Engineer: How does an antibody grip a patch where leucines and phenylalanines lie among acidic side chains and loop backbone? That is the problem on HypA, a nickel metallochaperone for hydrogenase maturation, here from Actinomycetota.

The target: MGEITTFRCTDCGYESAAIRWGVSVTDPRRRFLPAQCLSCKEYVEVDLTGADLLVDDFFCPTCGAQVFFVERADAYACPKCGGTHVGPHQGPAYW

The starting Fv: VH: QVQLVQSGAEVKKPGASVKVSCKGSGYTITNSKIHWVRQAPGQRLEWIGEIDAEDGEAKYNQKFKGRVTLTVDISASTAYMELSSLRSEDTAVYYCARSPNYNRFNAMKIWGQGTLVTVSS VL: DVVMTQSPLSLPVTPGEPASISCRSSQSPQSPNGLVLYNWYLQKPGQSPQLLIYGASTRASGVPDRFSGSGSGTDFTLKISRVEAEDVGVYYCMQYSKGPLTFGQGTKVEIK

Analyst: It has to cover greasy surface without stranding polar groups. Every structure and binding effect here is computed rather than measured. Numbering is sequential along each chain, and residues without a heavy-chain or light-chain label are the target's.

Engineer: The first candidate has heavy-chain P100M and light-chain L35N. The proline rests on L54, the leucine on E71. Does the pair hurt or help?

Analyst: It hurts predicted binding badly. Methionine reaches L54 and V55, and asparagine hydrogen-bonds to E71. Other contacts rearrange, with heavy-chain R98 losing the L54 backbone and heavy-chain K109 losing D52. Proline's rigidity may hold CDR-H3 in shape.

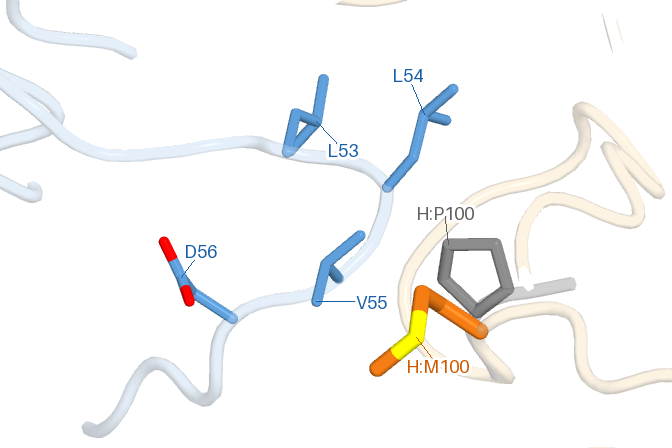
Heavy-chain P100M near L54 and V55, with the old side chain gray, the new one orange and target residues blue. In every panel, a dashed line is a polar contact in that particular model; the description keeps to bonds found in a majority of the models.

Engineer: Heavy-chain P100F and R104Y replace that proline and an arginine salt-bridged to D74. An improvement on the parent?

Analyst: No, a large predicted step backward. No reliable pose emerges, so contacts cannot explain it.

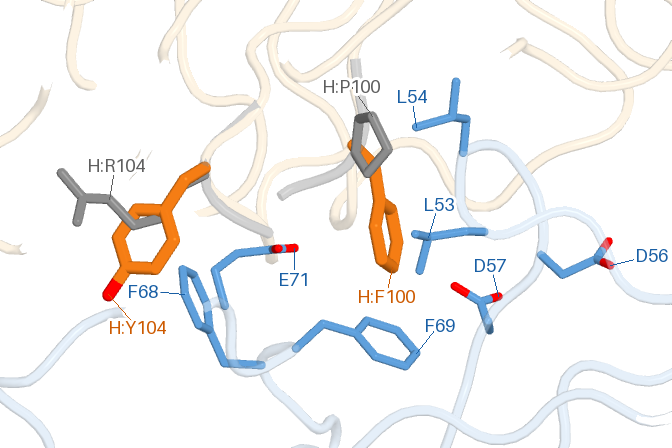
Heavy-chain R104Y and P100F with L54, F68, F69 and E71.

Engineer: How would you categorise heavy-chain Y27L and E54A? Neither original residue keeps hold of the target.

Analyst: Affinity-enhancing, as modelled, so this becomes the parent. Neither replacement makes lasting contact either, which leaves the gain unexplained.

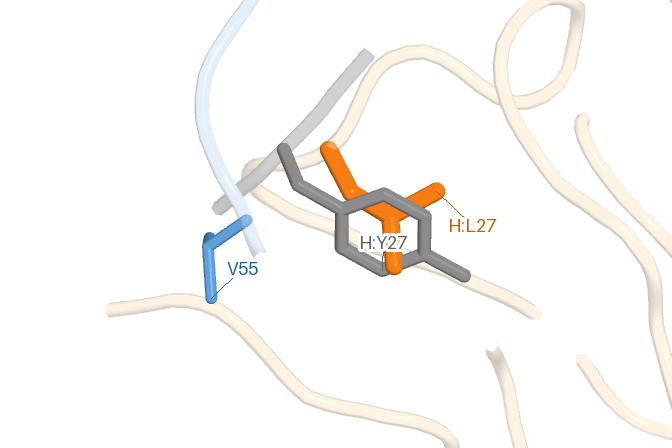
Heavy-chain Y27L with V55.

Engineer: Heavy-chain N101V alters a residue grazing F68, and light-chain N33L one that touches A73 and D74 and bonds to the A73 backbone. Harmful or helpful?

Analyst: Harmful, by prediction. Valine still grazes F68, while leucine meets D74 and A75. Losing the hydrogen bond may contribute, but so may placing a branched valine in CDR-H3.

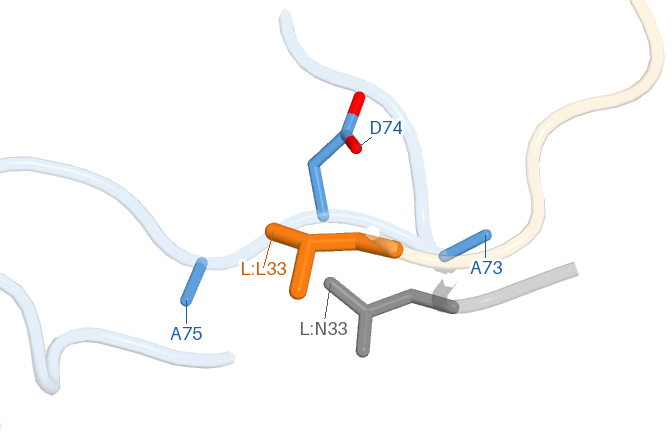
Light-chain N33L beside A73, D74 and A75.

Engineer: Do light-chain L35I and Y54N hurt or help? The originals lie against E71 and L54, respectively.

Analyst: They hurt modelled binding greatly. Isoleucine leaves E71, asparagine scarcely reaches L54, the pose shifts and the D52 salt bridge goes. Asparagine is probably too small and polar to cover leucine as the ring does.

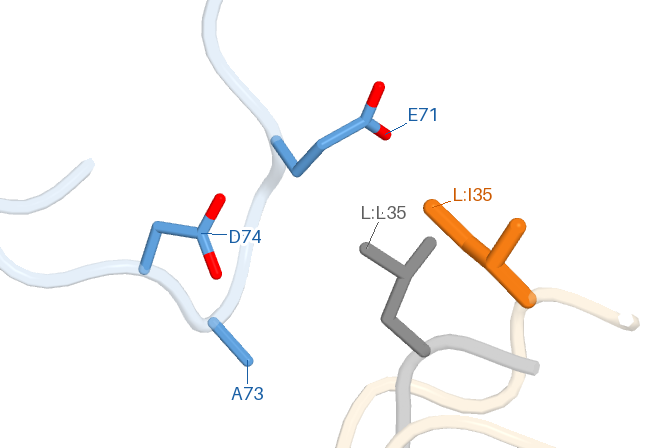
Light-chain L35I with E71, A73 and D74.

Engineer: Take heavy-chain R98S and Y102F. Arginine bonds to the L54 backbone. Tyrosine bonds to the backbone of L53, V55 and D56, nestles against L53, F58 and F69, and pairs its own backbone with F69. Any improvement?

Analyst: No, predicted binding is far worse, with no dependable pose. Both edits remove groups that bond to the target loop, which may leave it unanchored.

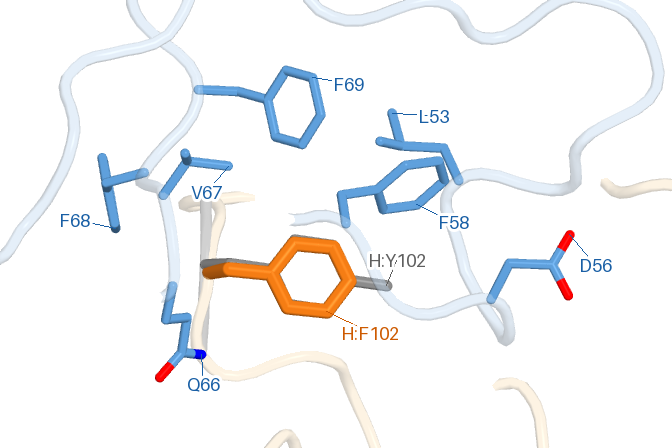
Heavy-chain Y102F with L53, D56, F58 and F69.

Engineer: Categorise heavy-chain Y102V with light-chain N33S, replacing that tyrosine and the asparagine bonded to A73.

Analyst: Affinity-reducing, in the prediction. Valine keeps only the packing and backbone pairing with F69, and serine touches A73 without bonding. Both seem too short to do the old jobs.

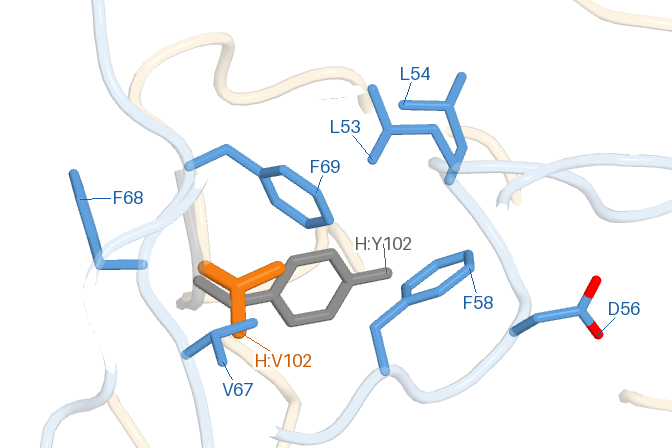
Heavy-chain Y102V near L53, D56, F58 and F69.

Engineer: Heavy-chain R98I and N101D change the arginine on the L54 backbone and the asparagine skimming F68. Harmful or helpful?

Analyst: Predicted to be very harmful, and the pose is uncertain. Removing a positive charge while adding a negative one plausibly suits this acidic site poorly.

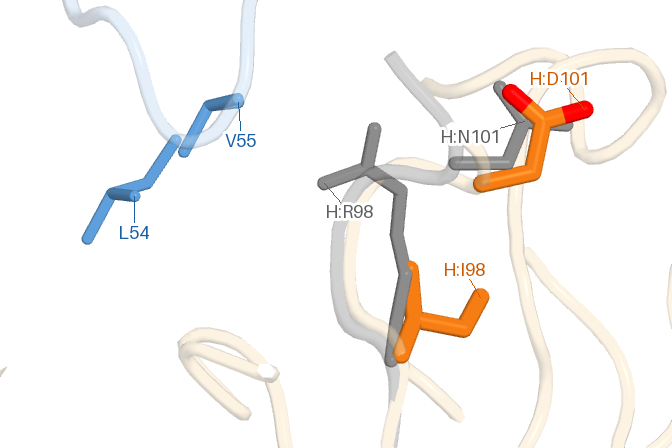
Heavy-chain N101D and R98I, laid onto the parent's pose, with L54 and V55.

Engineer: Heavy-chain Y102L and I110L replace the loop-binding tyrosine and an isoleucine just brushing V55. Do they hurt or help?

Analyst: They hurt computed binding severely. Heavy-chain L110 settles against V55, but heavy-chain L102 moves to L38, Q66 and F68. The new packing apparently cannot replace the tyrosine's hydrogen bonds and fit.

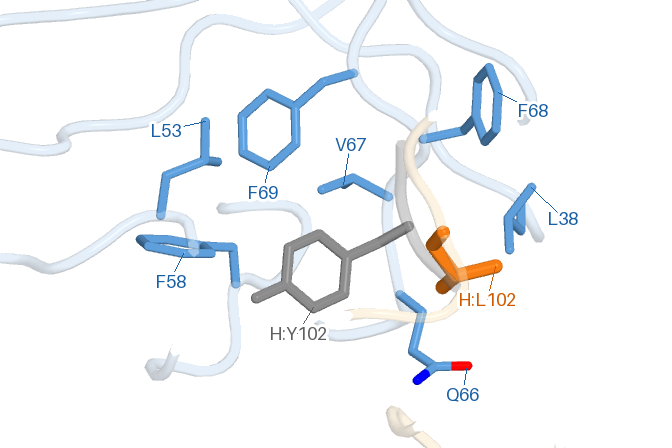
Heavy-chain Y102L among L38, Q66, F68 and F69.

Engineer: Do heavy-chain N31Q and N103R improve on the parent? The first asparagine bonds to D57, while the second lightly touches L53, L54, F68 and F69.

Analyst: No, they are predicted roughly equal to it. Glutamine meets D57 and Q66 and bonds to the F58 backbone. Arginine covers L53 and F69 and salt-bridges E71. Losing the D57 bond, and the one from heavy-chain Y102 to V55, may offset those gains. The parent stays.

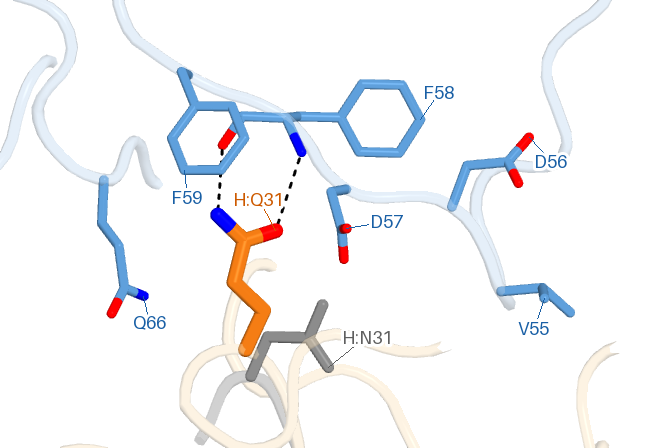
Heavy-chain N31Q beside D57, F58 and Q66.

Engineer: Categorise heavy-chain N31I with light-chain L35N, where the parent bonds to D57 and leans on E71.

Analyst: Strongly affinity-reducing, as computed. Isoleucine touches D57 and Q66 but cannot hydrogen-bond, and asparagine bonds to E71. Both candidates with light-chain L35N fare badly, hinting that leucine fits better, though neither isolates it.

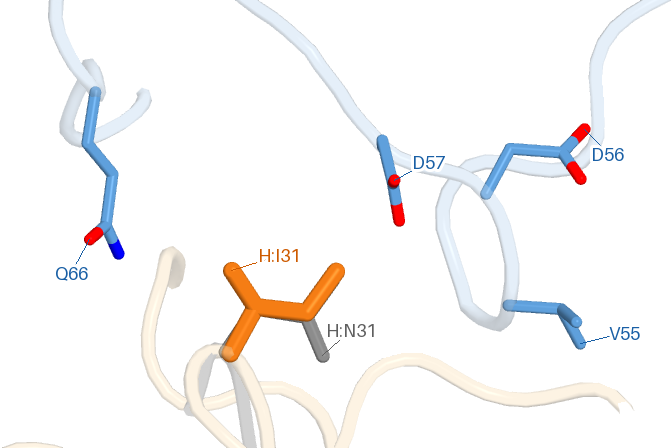
Heavy-chain N31I beside D57 and Q66.

Engineer: Light-chain S31H and N33F replace a serine grazing D74 and the asparagine bonded to A73. Harmful or helpful?

Analyst: Neither; the prediction is roughly neutral, and the parent stays. Histidine finds no stable partner, phenylalanine lies on A73 and Y76, and heavy-chain R104 loses its D74 salt bridge. Aromatic packing may repay the lost polar contacts.

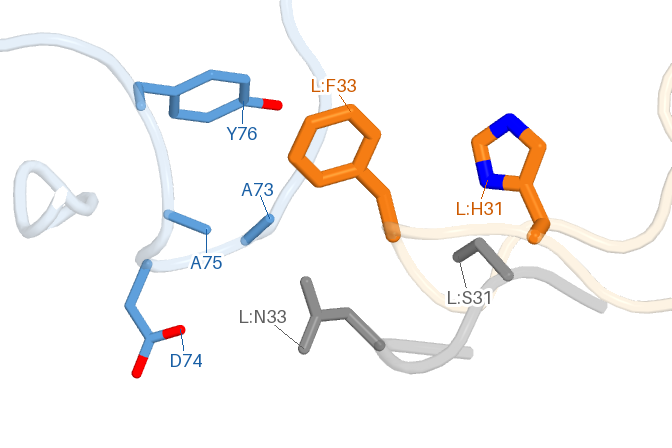
Light-chain N33F and S31H with A73, D74 and Y76.

Engineer: Heavy-chain K33Y and Y102F change a lysine without steady contact and the tyrosine bonded to the target loop. Hurt or help?

Analyst: They hurt expected binding. The new tyrosine stays disengaged. Phenylalanine keeps F58 and F69 but loses the bonds to L53, V55 and D56. That points to the missing hydroxyl, although the lysine's charge could matter too.

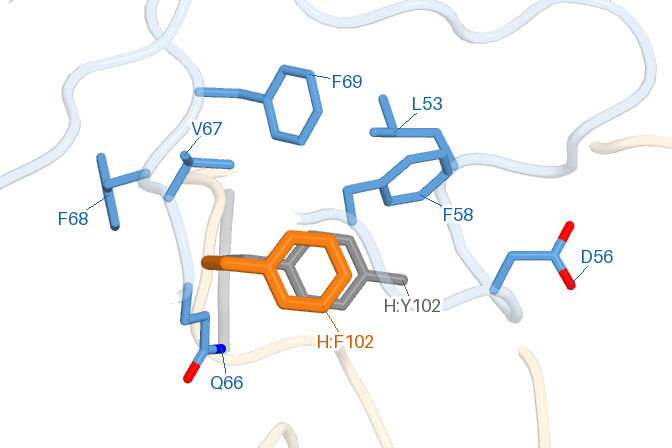
Heavy-chain Y102F near L53, D56, F58 and F69.

Engineer: Are heavy-chain R104N and A107I an improvement? Arginine pairs with D74, and alanine sits against L54.

Analyst: No, a big step backward in the model. Asparagine touches F68, isoleucine stays on L54, and heavy-chain Y102 loses its V55 bond, despite new CDR-H1 contacts. Isoleucine may crowd the space, or asparagine may offer too little for the lost salt bridge.

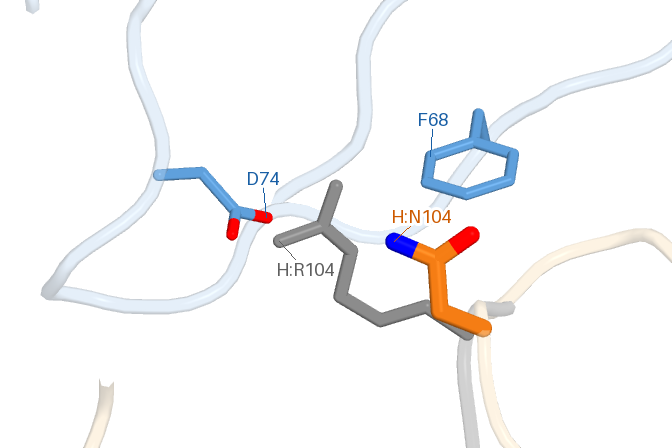
Heavy-chain R104N with F68 and D74.

Engineer: Categorise heavy-chain N103L and R104Y. Asparagine only skims L53, L54, F68 and F69, and arginine holds D74.

Analyst: Affinity-enhancing, by prediction, and both edits join the parent. Leucine presses on L53 and F69, tyrosine on F68 and E71, and heavy-chain I110 now meets V55. Covering hydrophobic surface probably outweighs the salt bridge. This also suggests that heavy-chain P100F is the trouble in the earlier candidate with this tyrosine.

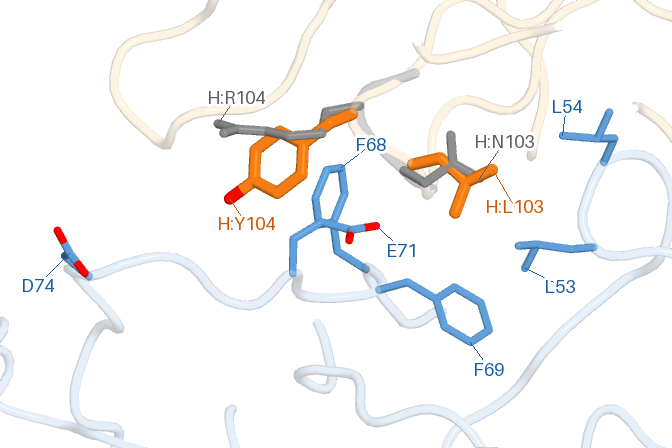
Heavy-chain R104Y and N103L with L53, F68, F69 and E71.

Engineer: Heavy-chain T28K and L103Y replace a threonine bonded to D57 and that new leucine on L53 and F69. Harmful or helpful?

Analyst: Harmful, as modelled. Lysine touches D57 without bonding. Tyrosine keeps the leucine's partners, adds L54 and bonds to E71. The lost D57 bond or the ring's bulk may cost more than these additions return.

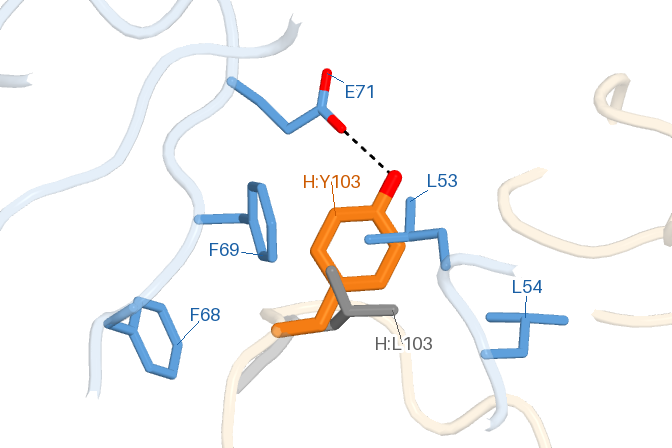
Heavy-chain L103Y near L53, L54, F69 and E71.

Engineer: Do heavy-chain N31K and light-chain Y54M hurt or help? Asparagine bonds to D57, and tyrosine covers L54.

Analyst: They hurt predicted binding sharply. Lysine lies along D57 and F59 and bonds to the F58 backbone, but forms no salt bridge. Methionine still touches L54, perhaps less snugly than a ring. Either edit could be responsible.

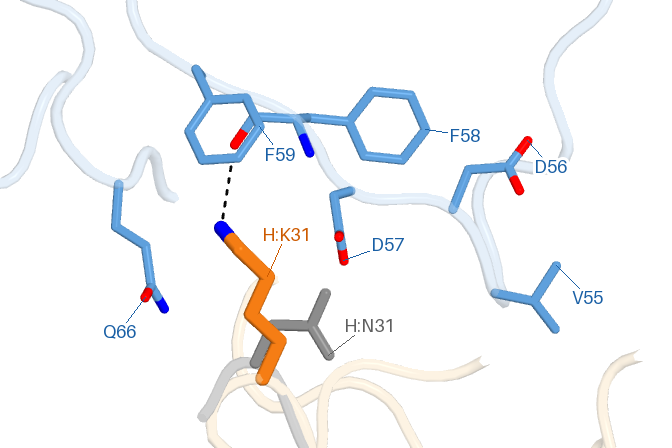
Heavy-chain N31K beside D57, F58 and F59.

Engineer: Which design is best overall?

Analyst: The one carrying heavy-chain Y27L, E54A, N103L and R104Y. It is predicted to bind far better than the start, with a confidently modelled interface.

Its sequence: VH: QVQLVQSGAEVKKPGASVKVSCKGSGLTITNSKIHWVRQAPGQRLEWIGEIDAADGEAKYNQKFKGRVTLTVDISASTAYMELSSLRSEDTAVYYCARSPNYLYFNAMKIWGQGTLVTVSS VL: DVVMTQSPLSLPVTPGEPASISCRSSQSPQSPNGLVLYNWYLQKPGQSPQLLIYGASTRASGVPDRFSGSGSGTDFTLKISRVEAEDVGVYYCMQYSKGPLTFGQGTKVEIK

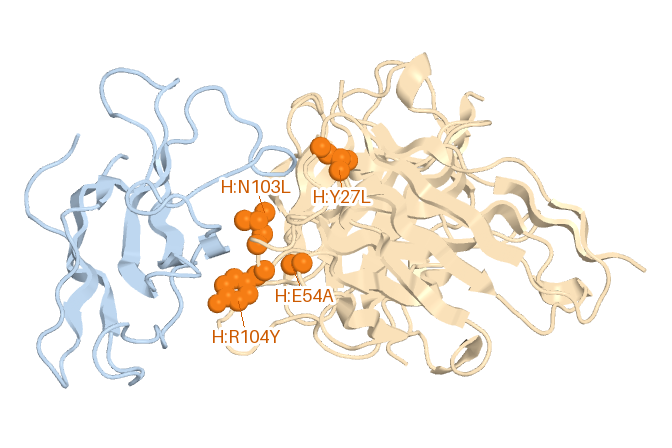
The final complex, with the target pale blue, the binder pale orange and side chains that differ from the start as orange spheres.

Engineer: So what does this target want from a binder?

Analyst: The predictions favor tyrosine at heavy-chain 102, bonding to the L53 and D56 backbone while its ring meets F58 and F69. Beside it, they favor leucine and tyrosine together at heavy-chain 103 and 104, covering L53, F68 and F69. Around L54, they prefer compact heavy-chain P100 and A107, aromatic light-chain Y54 and a backbone bond from heavy-chain R98. At the acidic edges, heavy-chain T28 and N31 hydrogen-bond to D57, heavy-chain K109 pairs with D52, and light-chain L35 rests on E71.

Because the edits come in pairs, these individual preferences remain inferences. The predictions argue against replacing the central tyrosine, crowding or uncovering L54, and assuming that a lysine beside an acid will make a salt bridge.